# A nanobody against 6-carboxy-5,6,7,8-tetrahydropterin synthase, side chain by side chain

The starting design was a 116-residue nanobody that sat across a patch of loops, strands and helices on a bacterial enzyme, 6-carboxy-5,6,7,8-tetrahydropterin synthase. Every structure and binding effect described here was computed rather than measured.

Target sequence: MEEIELSKTFGFEAAHFLPNVPEGHKCKRMHGHSFRFAVYLKGEIDPHTGWIMDFGELKSIVKPILDEHLDHYVLNDVPGLENPTSENIAVWLWNQLKPKLPLLDKITLYETCTSSCVYRGPKK

Starting nanobody: QLQLVESGGGLVQAGGSLRLSCTASGSTIAMGWFRQGPGKEREFVAVITVKAGGTPYVDSVKGRFTISRDNAKNTLYLQMNSLKSEDTAVYYCAAISRSDPLDFYWGKGTRVTVSS

Computed backbone of the complex, before any changes:
Amino acid sequence: MEEIELSKTFGFEAAHFLPNVPEGHKCKRMHGHSFRFAVYLKGEIDPHTGWIMDFGELKSIVKPILDEHLDHYVLNDVPGLENPTSENIAVWLWNQLKPKLPLLDKITLYETCTSSCVYRGPKK
Amino acid sequence: QLQLVESGGGLVQAGGSLRLSCTASGSTIAMGWFRQGPGKEREFVAVITVKAGGTPYVDSVKGRFTISRDNAKNTLYLQMNSLKSEDTAVYYCAAISRSDPLDFYWGKGTRVTVSS
Repeated sequence: MEEIELSKTFGFEAAHFLPNVPEGHKCKRMHGHSFRFAVYLKGEIDPHTGWIMDFGELKSIVKPILDEHLDHYVLNDVPGLENPTSENIAVWLWNQLKPKLPLLDKITLYETCTSSCVYRGPKK
Repeated sequence: QLQLVESGGGLVQAGGSLRLSCTASGSTIAMGWFRQGPGKEREFVAVITVKAGGTPYVDSVKGRFTISRDNAKNTLYLQMNSLKSEDTAVYYCAAISRSDPLDFYWGKGTRVTVSS
């Protein structure tokens, strides 16, 4: 029995501000940001198809969520993202995606080229 | 290209009020006010988001300034009450368009002078 981790990277551009950081922090002010994240699925290879999930199907589930809610919007306007830290965005994405992607194992949100946060779902 | 035209600046005595206006030439996803005092860097004052209407303010103006927007006229307002000498600045209208959410577009600014 082979277990495989599958991933795909997505991106969107949005404006946001962080309302609860200290006064004077650069992120307290509204600003634009290019966000990148990776969706990880984990599961057994289907012996018939030879794969865990079609990448096209994965894209067709994730992309509409981005286009409808995040991409080219102000994140603070999204219910549940009134405080849109990288951590809260990752949790929000999980909550949107997990019902449609039962094999979802983790989400990595890249804050910069060198920094990220990883969310693996709610505690047991 | 989004253009922003401010008005309403002037000279006012401490404790007085002014209302600033800014009309945008196109659709926006957020609009806001920044200000630059003498010898200081430009600072955030307030922003309003178009969809949910969130209105964060810098702490120094909370309870005194009210940001609002007339969606039909694409016009942003800043009602400034209980003005203090430290509010003296050039006030800039700023906006984010949906087509380019990474950067602000800026107005030319309107001067507010608060005399003691």

Residues are numbered sequentially along each chain, without an antibody scheme. The binder's Ala30, Val47, Ile96 and Phe104 gathered around target Met30. In its first variable loop, CDR1, Ile29 lay against target Tyr73 and Val74. CDR2 reached target Asp77, while CDR3 met target His72 and the strand around Glu13.

Each trial edited the best design so far, called the parent, and was compared with it. Edits were carried forward only where stated.

## The faces of CDR2 and CDR3

Trial 1 combined p.Arg98Gln and p.Leu102Ile. Arg98 had packed against and hydrogen-bonded to target His72 and Tyr73, while Leu102 touched target Glu13, Gly32 and His33. The variant came out behind in the prediction. Gln98 kept only a hydrogen bond to the His72 backbone, and Ile102 traded Gly32 for target Ser34. Losing arginine's reach was a plausible cause, though the edits were not separated.

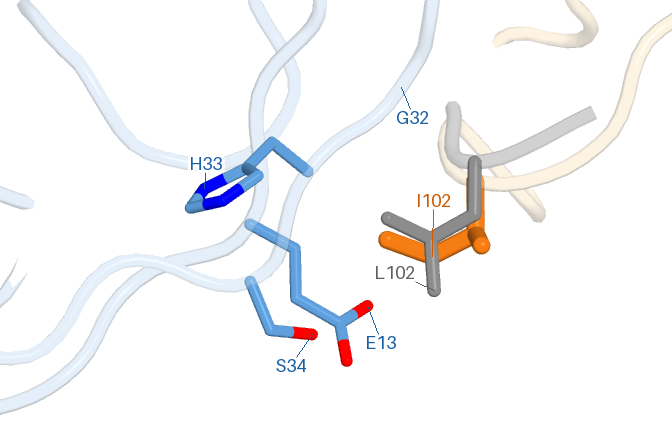
The p.Leu102Ile edit, with the old side chain in gray, the new one in orange, and target Glu13, Gly32, His33 and Ser34 in blue. These views use one predicted model apiece and draw its polar contacts as dashes; the description keeps to bonds found in a majority of the models.

Trial 2 paired p.Lys51Arg with p.Phe104Trp. Lys51 had rested on target Asp77 and made a backbone hydrogen bond to it, and Phe104 lay against target Met30. Predicted affinity was higher, and both edits entered the parent. Arg51 added packing against target Tyr73, and Trp104 added a hydrogen bond to the Met30 backbone. Either could have helped: arginine's flat tip suits aromatic rings, and tryptophan has a hydrogen-bond donor that phenylalanine lacks.

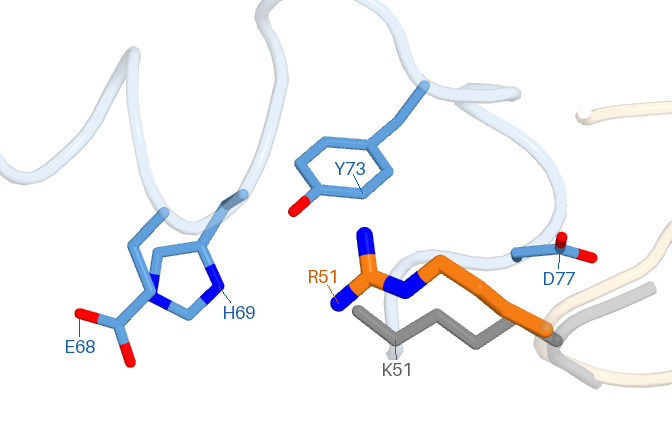
The p.Lys51Arg edit beside target Glu68, His69, Tyr73 and Asp77.

In trial 3, p.Val50Leu changed a residue that only grazed target Asp77, and p.Pro101Val changed one lying against target Glu13, Ala14 and His72. The prediction put the variant about level with the parent, which was retained. Both replacements were nonpolar and kept the old contacts, perhaps explaining the tie. Elsewhere, binder Ala30 lost touch with target Met30, and binder Arg51 with target Tyr73, at no clear net cost.

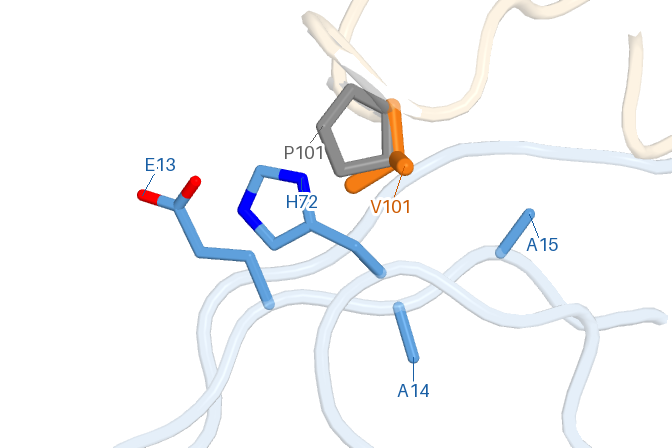
The p.Pro101Val edit with target Glu13, Ala14, Ala15 and His72.

Trial 4 made p.Val50His and p.Ala52Asn. While Val50 merely brushed target Asp77, Ala52 sat against it and formed a backbone hydrogen bond. The pair was predicted to destabilize the complex. Neither new residue made more than a glancing contact with Asp77, suggesting that asparagine could not settle as closely as the smaller alanine.

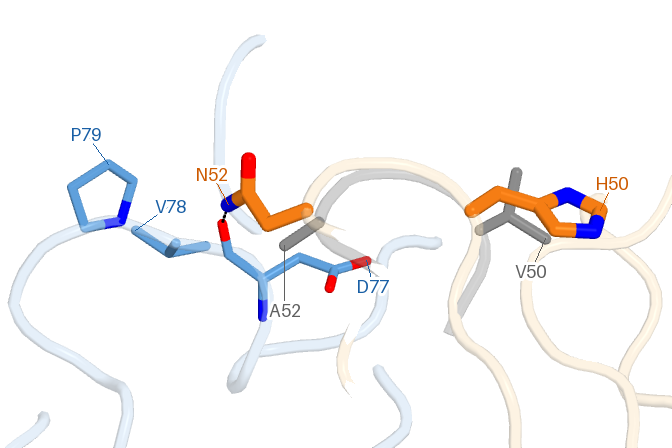
The p.Ala52Asn and p.Val50His edits near target Asp77, Val78 and Pro79.

Trial 5 introduced p.Pro101Trp and p.Leu102His, where the old residues had together covered target Glu13, Ala14, Gly32, His33 and His72. Predicted affinity was far lower. The nanobody could no longer be placed reliably, so its new contacts were unknown. The aromatic side chains may have been too bulky for this surface.

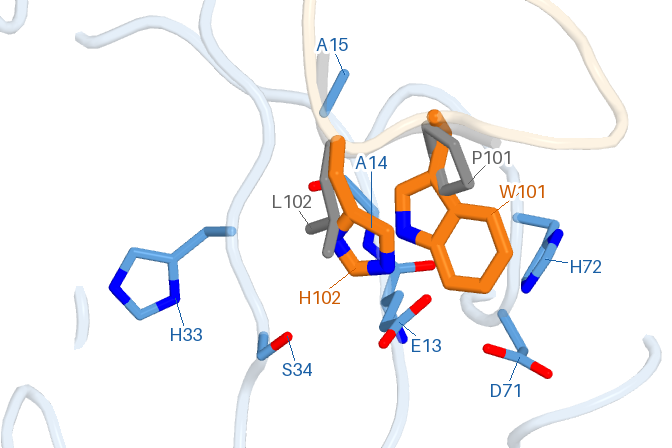
The p.Pro101Trp and p.Leu102His edits overlaid on the parent's pose, near target Glu13, Ala14, His33 and His72.

## Around target His72, Tyr73 and Asp77

Trial 6 made one edit, p.Ile29Leu, at a residue nestled against target Tyr73 and Val74. It came out far behind in the prediction. Leu29 touched the same partners, although binder Arg51 lost its contact with Tyr73. That loss had been tolerated in trial 3, so the contacts did not explain the drop. The fit may have depended on isoleucine branching close to the backbone.

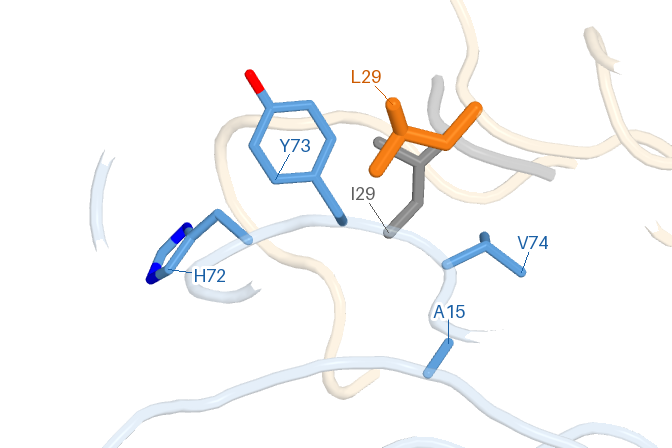
The p.Ile29Leu edit among target Ala15, His72, Tyr73 and Val74.

Trial 7 tested p.Arg51Asp, replacing the arginine that lay against target Tyr73 and Asp77. The edit was predicted to destabilize the complex severely. Asp51 kept the backbone hydrogen bond and packing with Asp77, but brought a negative charge close to it. It also lost Tyr73, and binder Arg98 gave up its hydrogen bond to that tyrosine. Charge repulsion probably compounded these losses.

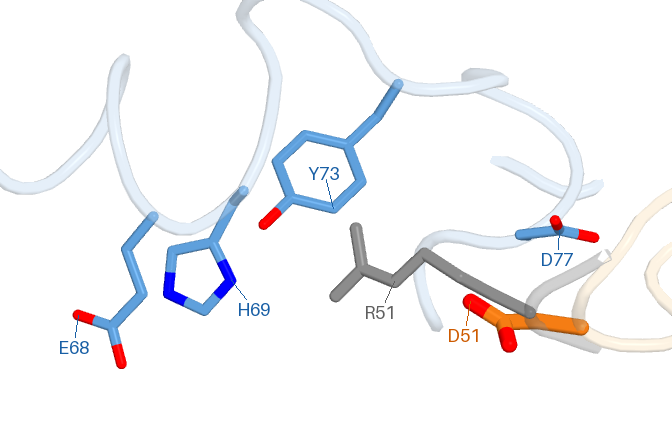
The p.Arg51Asp edit beside target Glu68, His69, Tyr73 and Asp77.

In trial 8, p.Ser99Gly removed the side chain of a residue that scarcely reached target His72. The variant came out ahead in the prediction and became the parent. Gly99 was just as peripheral, so contacts offered no explanation. Glycine allows backbone angles that other residues resist, and it may have eased strain in CDR3.

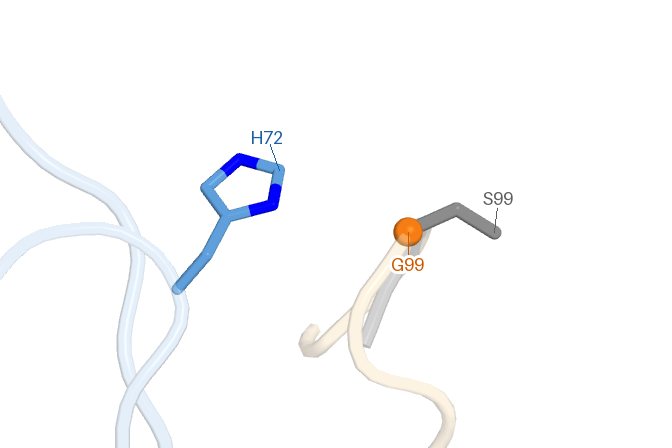
The p.Ser99Gly edit near target His72.

## Target Met30 and the surrounding contacts

Trial 9 placed p.Ala30Asp in the cluster around target Met30, which the alanine had touched directly. Predicted affinity was much lower, and no dependable pose emerged. A likely reason was the cost of stripping water from a charged group and setting it among nonpolar side chains.

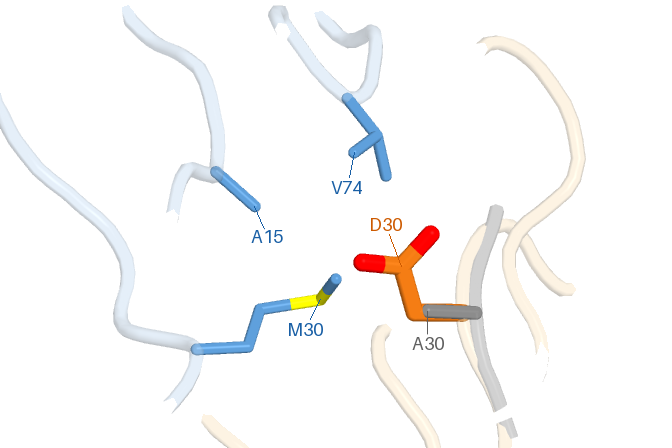
The p.Ala30Asp edit overlaid on the parent's pose, with target Ala15, Met30 and Val74.

Trial 10 combined p.Ala30Leu and p.Pro56Ala, at residues that had contacted target Met30 and Phe17, respectively. This variant came out behind in the prediction. It also docked differently, with Leu30 against target Met53 and Ile61, and Ala56 against target Leu103. Leucine may have been too large for the original site, though losing the proline could also have mattered.

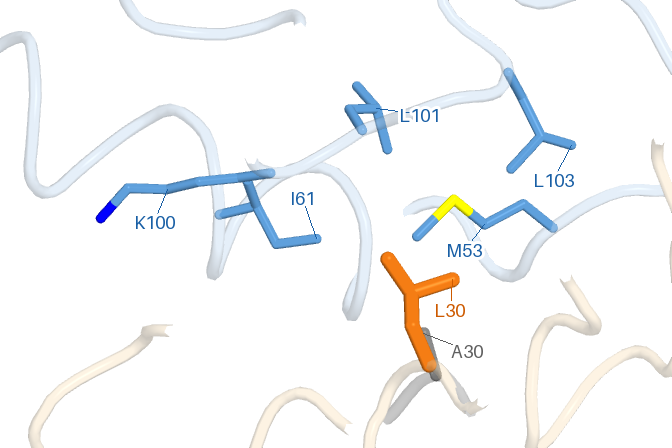
The p.Ala30Leu edit, with the parent overlaid on the variant's pose, near target Met53, Ile61, Lys100, Leu101 and Leu103.

Trial 11 brought together p.Arg51Tyr and p.Trp104Leu. Arg51 had spanned target Tyr73 and Asp77, while Trp104 leaned on target Met30 and hydrogen-bonded to its backbone. The prediction left the variant far behind, without a trustworthy placement. Leucine could not supply tryptophan's side-chain hydrogen bond, and tyrosine removed a positive charge near an acidic residue. Either might have been responsible.

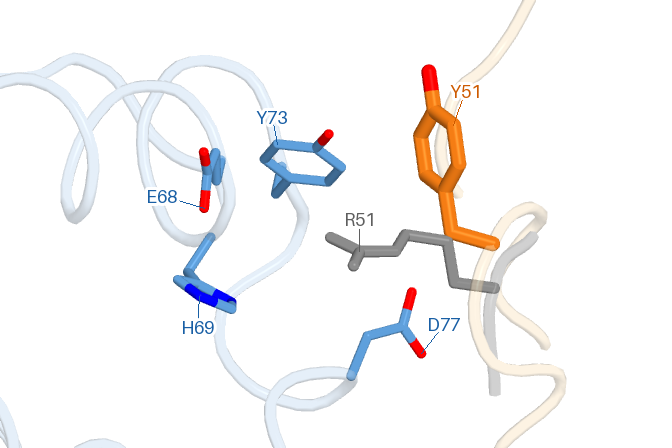
The p.Arg51Tyr edit with target Glu68, His69, Tyr73 and Asp77.

## The CDR3 tip and the base of CDR2

Trial 12 made p.Thr49Asn and p.Pro101Tyr. Thr49 had touched and hydrogen-bonded to target Asp77, and Pro101 rested on target Glu13 and His72. Together the edits were predicted to destabilize the complex greatly. The pose was too uncertain to read, but a disturbed hydrogen bond or crowding by the tyrosine ring could have contributed.

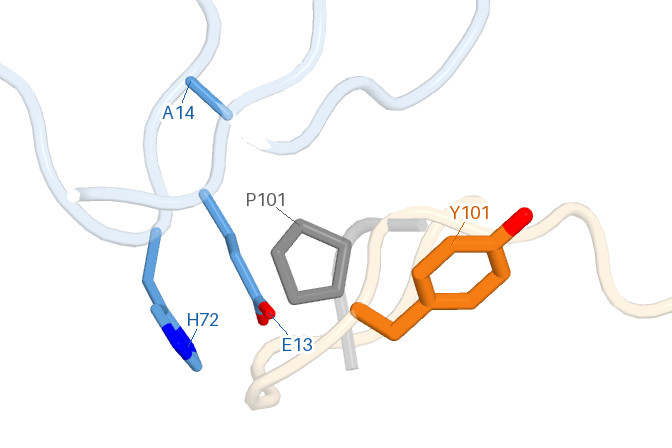
The p.Pro101Tyr edit overlaid on the parent's pose, beside target Glu13, Ala14 and His72.

Trial 13 paired p.Val47Trp, at a contact with target Met30, with p.Pro101His, at the contact with target Glu13 and His72. Predicted affinity was again far lower, with no reliable pose. Every aromatic replacement for binder Pro101 had now accompanied a large drop, whereas valine had been tolerated. That suggested a size limit, although each came with another edit, here a much larger side chain beside Met30.

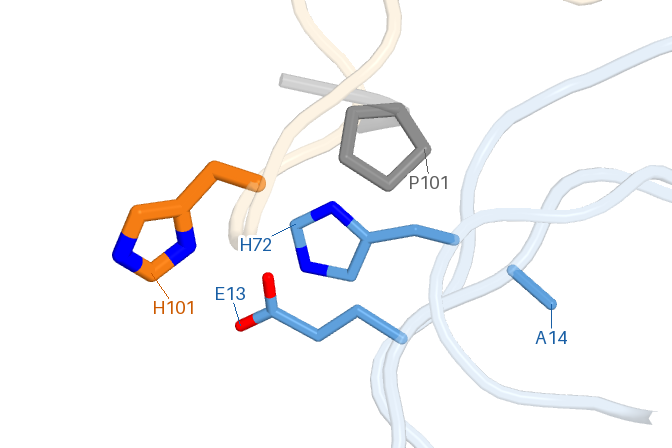
The p.Pro101His edit overlaid on the parent's pose, with target Glu13, Ala14 and His72.

In trial 14, p.Leu102Met replaced the leucine lying over target Glu13, Gly32 and His33. It came out behind in the prediction. Met102 reached the same residues, so the contacts left the result unexplained. A flexible, unbranched chain may have fitted less snugly or cost more to hold still.

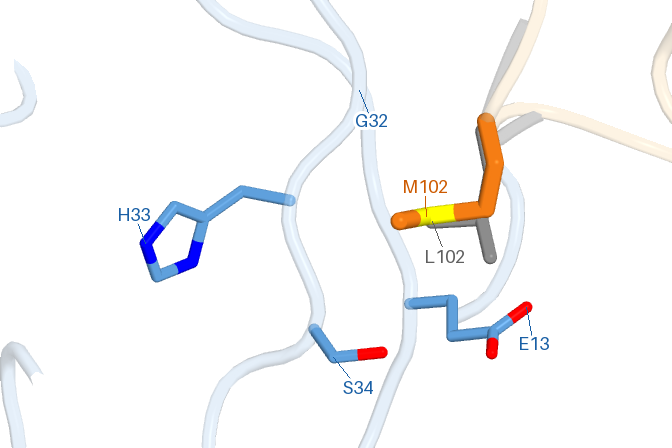
The p.Leu102Met edit against target Glu13, Gly32, His33 and Ser34.

## The target's acidic flank and His72 loop

Trial 15 tested p.Arg51Lys, restoring the starting residue where arginine had met target Tyr73 and Asp77. Predicted affinity was lower. Lys51 kept the positive charge and the Asp77 contacts but missed Tyr73. This isolated a benefit of arginine, plausibly from its broader tip, although trial 3 cautioned against crediting the Tyr73 contact alone.

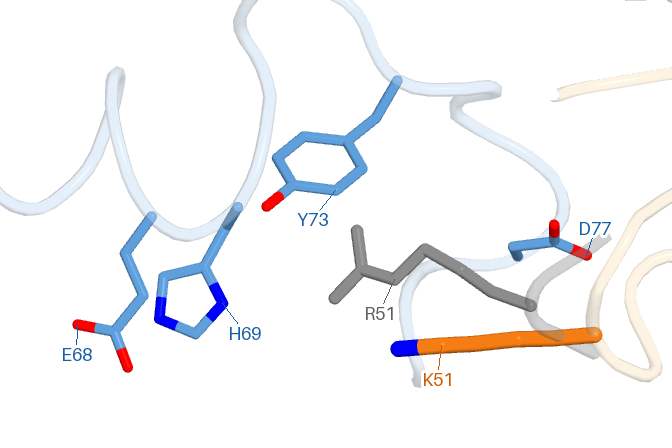
The p.Arg51Lys edit near target Glu68, His69, Tyr73 and Asp77.

Trial 16 introduced p.Gly54Arg and p.Asp103Glu at positions with no consistent target contact. The pair was predicted to stabilize the complex, and both edits were carried forward. Arg54 lay against target Asn76 and Glu82, hydrogen-bonding to the former's backbone and forming a salt bridge with the latter. Glu103 still had no regular partner.

CDR3's contacts shifted too. Binder Asp100 gained packing and a hydrogen bond with target His72, and binder Leu102 reached target Ala14, while the binder's Pro101 lost its contacts and its Arg98 lost a hydrogen bond to His72. The salt bridge was an appealing explanation, but neither edit was tested alone.

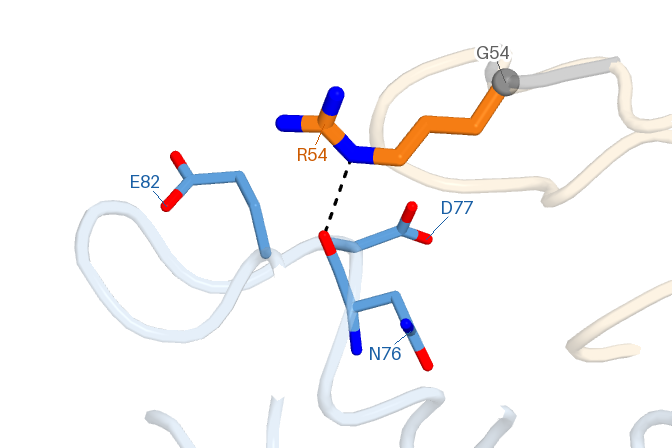
The p.Gly54Arg edit with target Asn76, Asp77 and Glu82.

Trial 17 combined p.Ile29Glu and p.Asp100Tyr. Ile29 had been touching target His72, Tyr73 and Val74, and Asp100 held its hydrogen bond to His72. The variant came out far behind in the prediction. Glu29 retained only Tyr73, and Tyr100 hardly reached His72. Binder Arg98 lost its bond to the His72 backbone, while binder Asp59 came against target Glu23. Putting charge on a nonpolar patch and loosening the hold on His72 were both plausible costs.

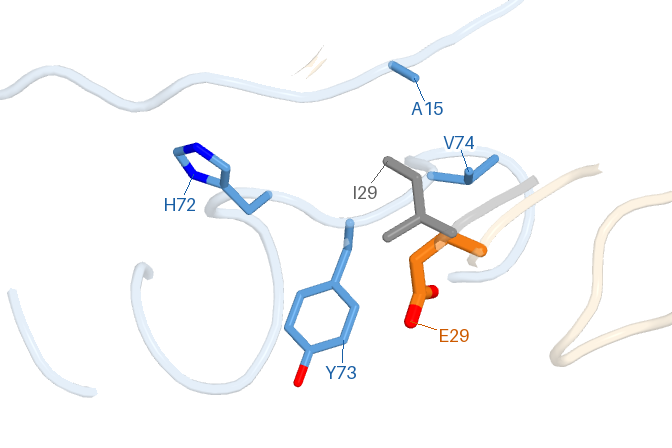
The p.Ile29Glu edit among target Ala15, His72, Tyr73 and Val74.

Trial 18 joined p.Val50Leu with p.Ala52Gly. Val50 had skimmed target Asp77, whereas Ala52 gave it both packing and a backbone hydrogen bond. Predicted affinity was much lower. Leu50 remained peripheral, and Gly52 kept the bond but lost the packing. Because Leu50 had been tolerated in trial 3, suspicion fell on the missing alanine methyl group or a floppier loop, though neither was established.

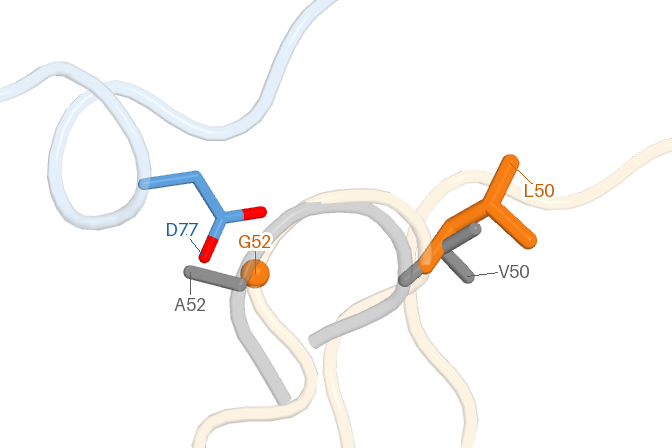
The p.Ala52Gly and p.Val50Leu edits beside target Asp77.

## The whole interface

The best design was the variant from trial 16, which came out far ahead of the start in the prediction and had a confidently modelled interface. It carried p.Lys51Arg, p.Gly54Arg, p.Ser99Gly, p.Asp103Glu and p.Phe104Trp.

Final nanobody: QLQLVESGGGLVQAGGSLRLSCTASGSTIAMGWFRQGPGKEREFVAVITVRAGRTPYVDSVKGRFTISRDNAKNTLYLQMNSLKSEDTAVYYCAAISRGDPLEWYWGKGTRVTVSS

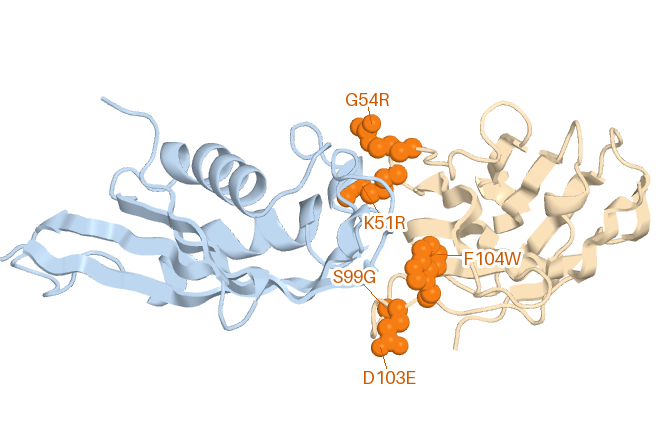
The final complex, with the target in pale blue, the binder in pale orange, and side chains that differ from the start as orange spheres.

The predictions favored a closely fitted nonpolar center. That meant isoleucine at binder position 29 against target Tyr73 and Val74, and the binder's small Ala30 and Val47 alongside Ile96 and Trp104 around target Met30. Along the acidic flank at target Asp77 and Glu82, they preferred binder Arg51 to lysine or aspartate, accompanied by hydrogen-bonding Thr49, compact Ala52 and positively charged Arg54. In CDR3, they favored designs with polar Arg98 and Asp100 facing target His72, glycine at 99, a compact residue at 101 and leucine at 102. Single edits supported the choices at binder positions 29, 30, 51, 99 and 102, while the rest relied on paired edits or contacts alone.

The same predictions argued against negative charge at binder positions 29, 30 and 51, and more tentatively against bulk at 30, 47 and 101 or replacing Ala52. Shape appeared to matter as well as chemistry, since even mild swaps at positions 29 and 102 lowered predicted affinity while touching the same target residues.